# Fitting a helical minibinder to the HyfR GAF domain

The site on the GAF domain of HyfR, a transcriptional activator from Escherichia coli, poses a mixed chemical problem. Its helices present leucine, isoleucine and phenylalanine side chains right beside charged ones, so a binder has to cover an oily surface without stranding the neighbouring charges.

Target sequence: DLDDLIADVAREIHHFFGLASVSMVLGDHRKNEKFSLWCSDLSASHCACLPRCMPGESVLLTQTLQTRQPTLTHRADDLFLWQRDPLLLLLASNGCESALLIPLTFGNHTPGALLLAHTSSTLFSEENCQLLQHIADRIAIAV

Starting 72-residue minibinder: SQREDIMILIRMQLMLATAPSPSSLEELISYFSEMMKEAKKSGNPDTYESVKKLYASALRKLDDLLKEKKKQ

Every structure and binding effect described here was predicted by computation, and none was measured. Each candidate was built on the running best and compared with it.

## The middle of the binder's first helix

With Arg11His, the modelled interaction got weaker. The binder's Arg11 had lain against the target's Glu12 and formed a salt bridge with it, whereas the variant could not be placed reliably. Histidine is shorter and mostly neutral, so it probably could not replace that charge pair.

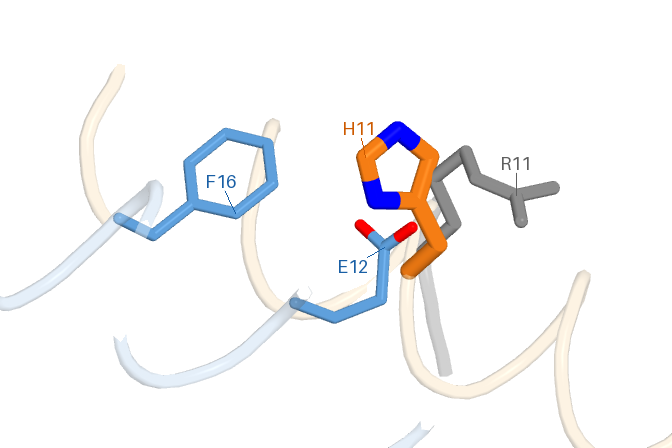
Arg11His laid onto the earlier pose near target Glu12 and Phe16, with the old side chain gray, the new one orange and target residues blue. Only one of the repeated predictions is pictured each time, with dashes for its possible hydrogen bonds; only those that persist from model to model count as bonds in the text.

Leu14Lys was expected to give a weaker binder. The binder's Leu14 had nestled among the target's Glu12, Phe16, Phe17 and Ile135. No dependable pose emerged for lysine, but burying a charge in this largely hydrophobic patch was likely costly.

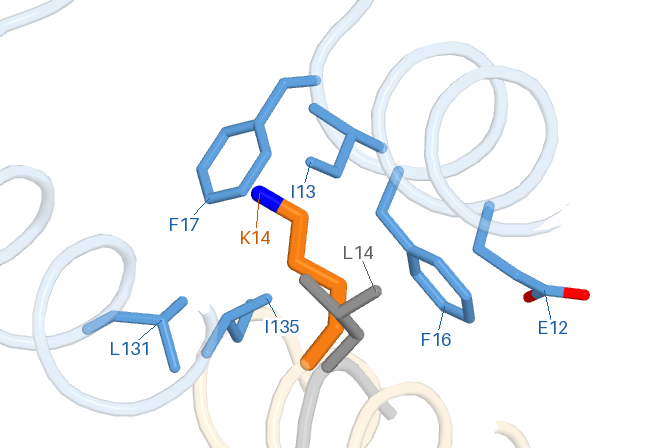
Leu14Lys laid onto the earlier pose among target Glu12, Phe16, Phe17 and Ile135.

## The binder's N-terminus and third helix

Arg3His strengthened the modelled interaction and became the running best. Arginine had touched the target's Leu5 and hydrogen-bonded to the backbone of its Ala142. Histidine kept Leu5, added the target's Asp4 and hydrogen-bonded to its Asp8 instead. The compact polar ring apparently suited this acidic stretch of helix.

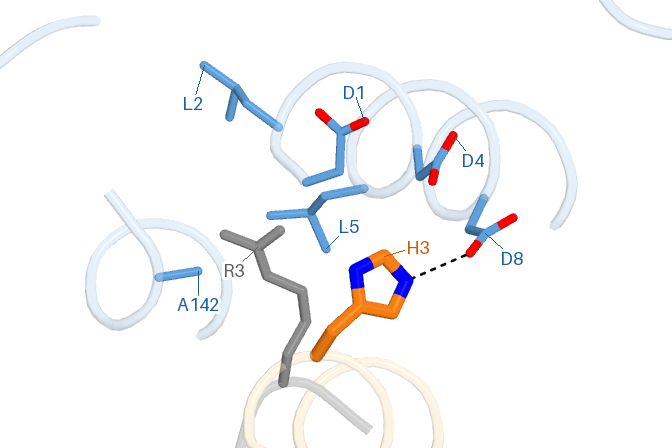
Arg3His with target Asp4, Leu5, Asp8 and Ala142.

Ser50Lys, in the third helix, made the predicted interaction weaker. Serine had only grazed the target's Arg138, and the variant's pose was uncertain. A long, positive side chain may have crowded or repelled that arginine.

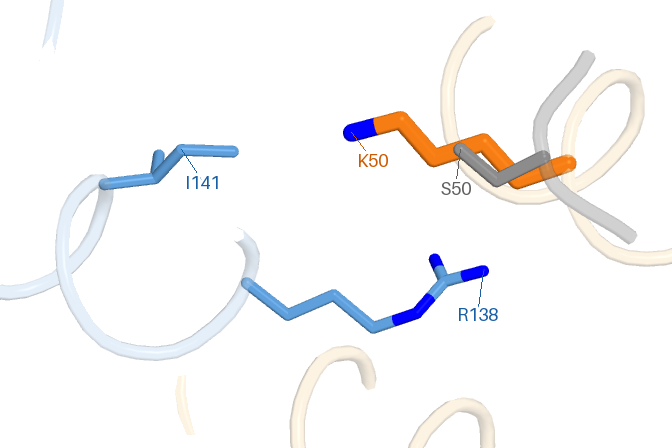
Ser50Lys beside target Arg138 and Ile141.

## The first helix's contact face

The Met7Gln candidate was expected to be a much weaker binder. Methionine had rested on the target's Asp8 and Val9, while the glutamine version found no convincing pose. The two side chains are similar in length, which suggested that methionine's nonpolar character mattered.

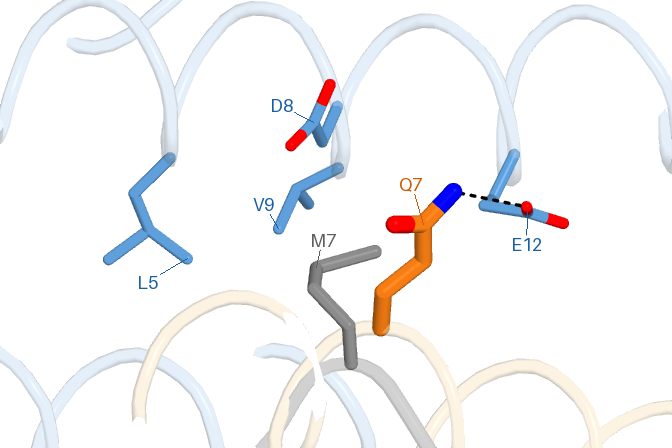
Met7Gln near target Leu5, Asp8, Val9 and Glu12.

Leu14Ile left the modelled interaction essentially unchanged and was not kept. Isoleucine retained the target's Phe16 and Ile135, gave up its Glu12 and Phe17, and reached its Leu131. The patch seemed to tolerate a different hydrophobic shape of the same size.

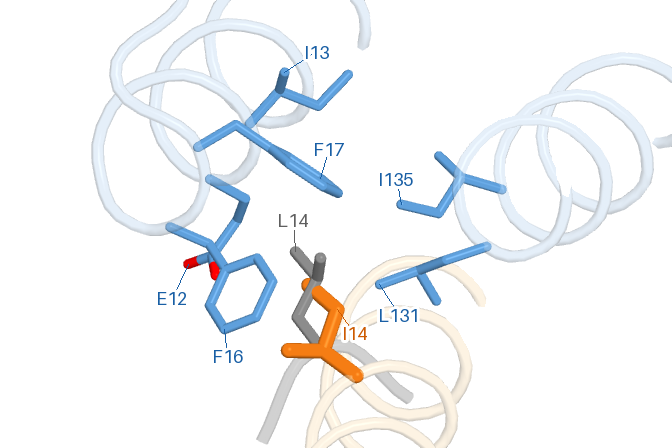
Leu14Ile among target Glu12, Phe16, Phe17, Leu131 and Ile135.

After Arg11Gln, the predicted interaction was far weaker. No trustworthy pose replaced the one in which arginine paired with the target's Glu12. Glutamine can form hydrogen bonds but carries no charge, so this result, like the histidine one, pointed to the value of the salt bridge.

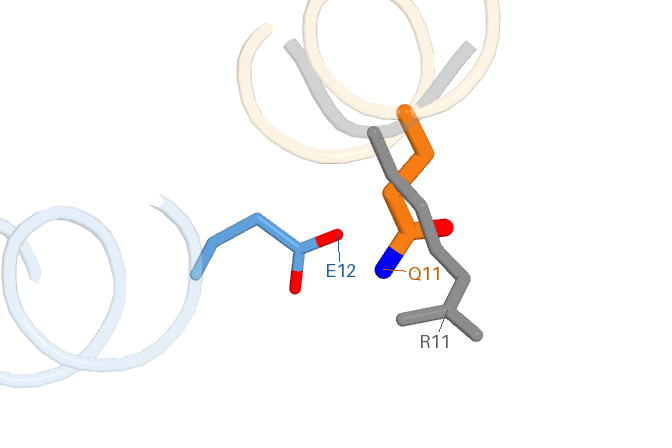
Arg11Gln opposite target Glu12.

Arg11Ile + Gln13Ser + Leu14Pro also weakened the modelled interaction sharply. The variant had no reliable placement. It had lost the arginine that bridged to the target's Glu12, the glutamine that hydrogen-bonded to its Arg138, and the leucine in its hydrophobic patch. Proline can also break a helix, but the three effects could not be separated.

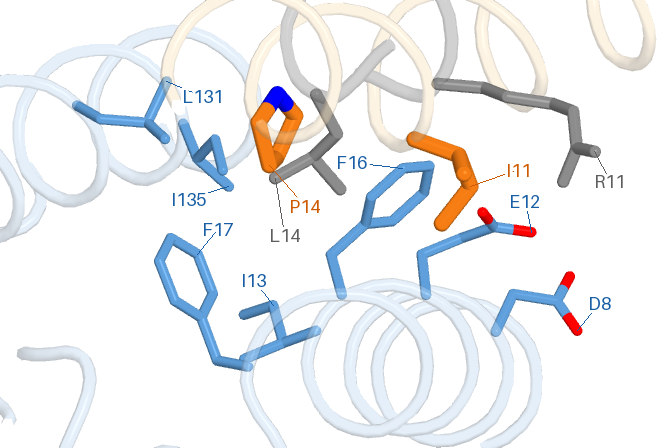
Leu14Pro and Arg11Ile laid onto the earlier pose near target Glu12, Phe16, Phe17 and Ile135.

## Around the target's Arg138 and Glu12

Gln13Asp + Tyr48Phe + Leu54Val was expected to be a much stronger binder, and all three edits entered the running best. The binder's Gln13 had touched the target's Leu131 and hydrogen-bonded to its Arg138; aspartate formed a salt bridge with that arginine instead. In the binder's third helix, position 48 had no lasting target contact before or after, and position 54 still only brushed Arg138. The new charge pair was a plausible explanation, although no edit was tested alone.

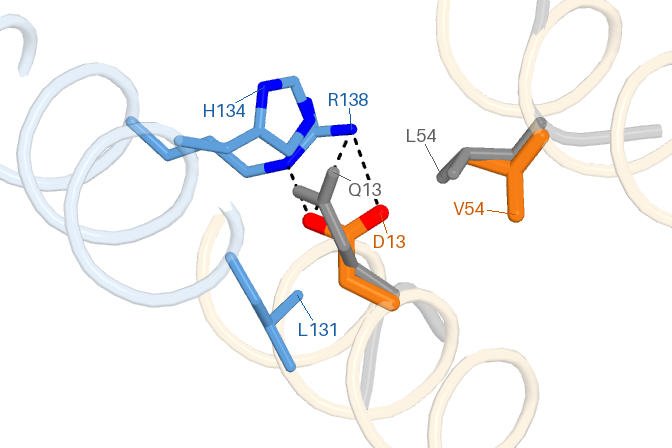
Gln13Asp and Leu54Val with target Leu131, His134 and Arg138.

For Met7Gly + Arg11Lys + Leu14Ile, the modelled interaction got much weaker. Methionine had covered the target's Asp8, Val9 and Glu12, while glycine scarcely reached its Leu5. Lysine touched Glu12 without the salt bridge, isoleucine lost the target's Phe17, and the binder's His3 lost its hydrogen bond to Asp8. Since Leu14Ile alone had been neutral in an earlier design, suspicion fell on the other two edits.

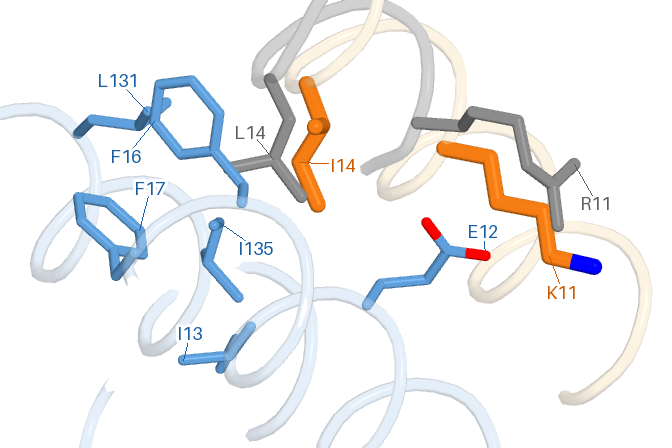
Leu14Ile and Arg11Lys near target Glu12, Phe16, Phe17 and Ile135.

## The patch around the target's Phe16 and Leu131

Leu14Gln lowered the predicted binding strength. Of leucine's target partners, Glu12, Phe16, Phe17 and Ile135, glutamine kept only Phe16. Even an uncharged polar group appeared to fit this patch poorly.

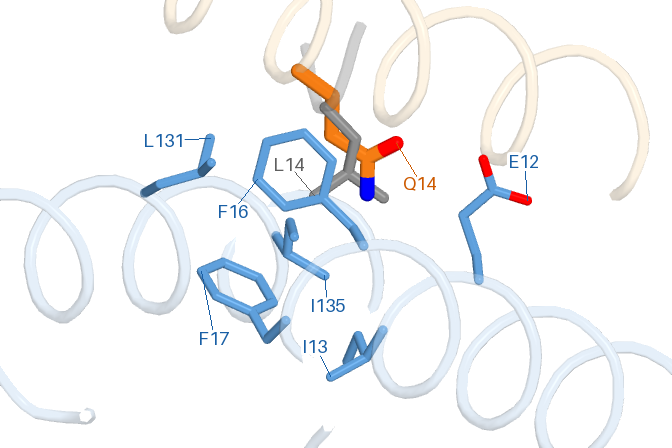
Leu14Gln among target Glu12, Phe16, Phe17 and Ile135.

Ala17Asn was expected to be a weaker binder too. Both side chains touched the target's Leu131, so the contacts did not explain the difference. Asparagine's polarity, or its lower tendency to form helices, may have contributed.

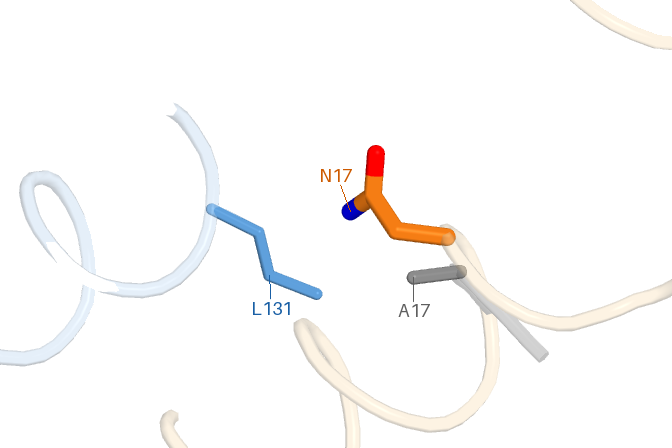
Ala17Asn against target Leu131.

His3Tyr + Asp13Asn + Leu14His produced a far weaker modelled interaction. Its pose remained unresolved. The edits replaced the histidine bonded to the target's Asp8, neutralized the partner of its Arg138 and put a polar ring beside its Phe16. Any of these could have been responsible.

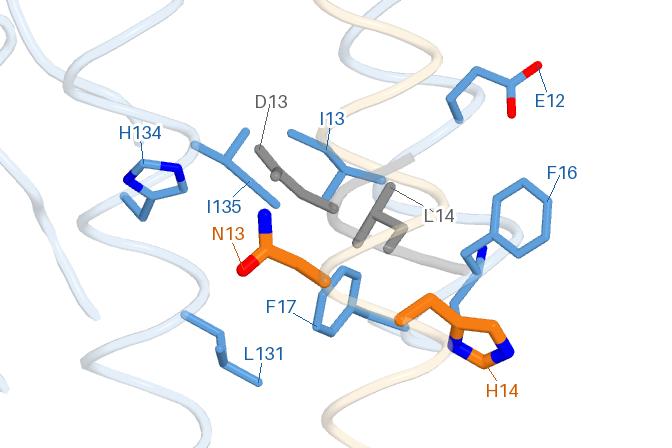
Leu14His and Asp13Asn near target Phe16, Phe17, Leu131, His134 and Ile135.

With Thr18Ala, the modelled interaction got stronger, and the edit was carried forward. Alanine touched the target's Phe16, as threonine had. Elsewhere, the binder's Gln2, Ile6 and Arg11 gained packing against the target's Ala142, Leu5 and Glu12, respectively, while its Leu14 lost the target's Phe17. A smaller, helix-favoring residue may have let the whole helix settle differently.

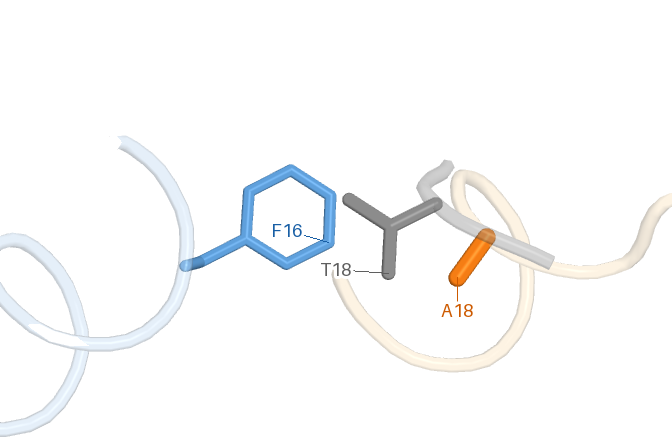
Thr18Ala against target Phe16.

## The surroundings of the target's Arg138

Leu9Ile + Asp13Gln + Leu14Met was predicted to bind much more weakly. Position 9 still leaned on the target's Arg138, but glutamine lost aspartate's salt bridge and only skimmed the surface. Methionine kept the target's Phe16 and traded its Leu131 and Ile135 for its Glu12 and Ile13. A new hydrogen bond from the binder's Ser50 to Arg138 evidently did not compensate, though no single edit could be blamed.

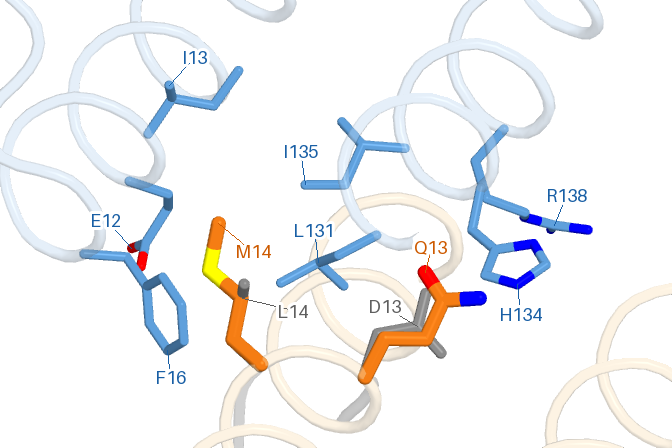
Leu14Met and Asp13Gln with target Phe16, Leu131, His134, Ile135 and Arg138.

Ser50Tyr made the modelled interaction far weaker. Serine had been just within reach of the target's Arg138, whereas tyrosine lay against its Ile141. That new contact did not explain the loss. Together with the lysine result, it suggested that a large side chain here disturbed the fit.

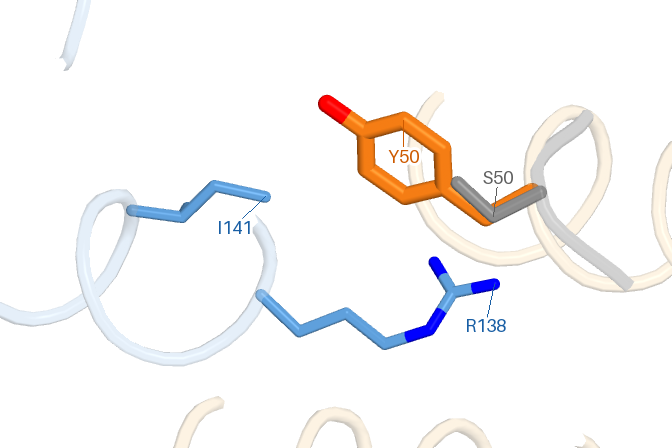
Ser50Tyr beside target Arg138 and Ile141.

## What the site asks of a binder

The best design overall carried Arg3His + Gln13Asp + Thr18Ala + Tyr48Phe + Leu54Val. It was expected to be a much stronger binder than the start, and its interface was predicted with confidence.

Final sequence: SQHEDIMILIRMDLMLAAAPSPSSLEELISYFSEMMKEAKKSGNPDTFESVKKVYASALRKLDDLLKEKKKQ

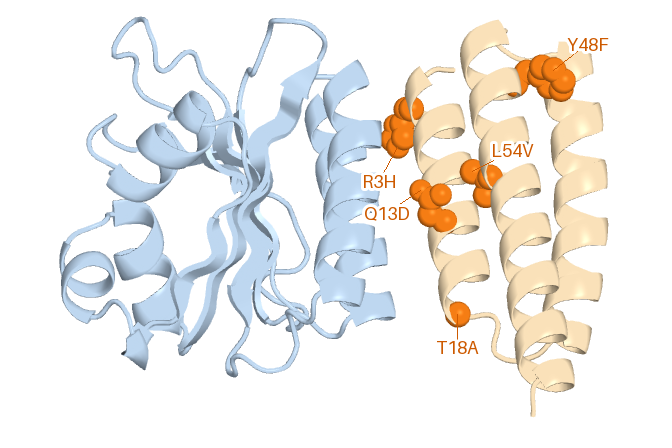
The final complex, with the target pale blue, the binder pale orange and side chains that differ from the start as orange spheres.

The predictions favored one helix with a hydrophobic contact face. The binder's Ile6 and Met7 covered the target's Leu5, with Met7 also reaching its Val9. The binder's Ile10 lay on the target's Ile135 and Arg138, and its Leu14 on the target's Phe16, Leu131 and Ile135. Position 7 favored methionine over glutamine, and position 14 accepted leucine or isoleucine.

Around that face, the predictions favored matched polar partners: binder Arg11 for target Glu12, binder His3 for target Asp8, and binder Asp13 for target Arg138, although the aspartate was never tested in isolation. Alanine was preferred at binder positions 17 and 18, and serine at 50. The changes to avoid, by these predictions, were polar side chains at 7, 14 or 17, loss of the positive charge at 11, and bulk at 50.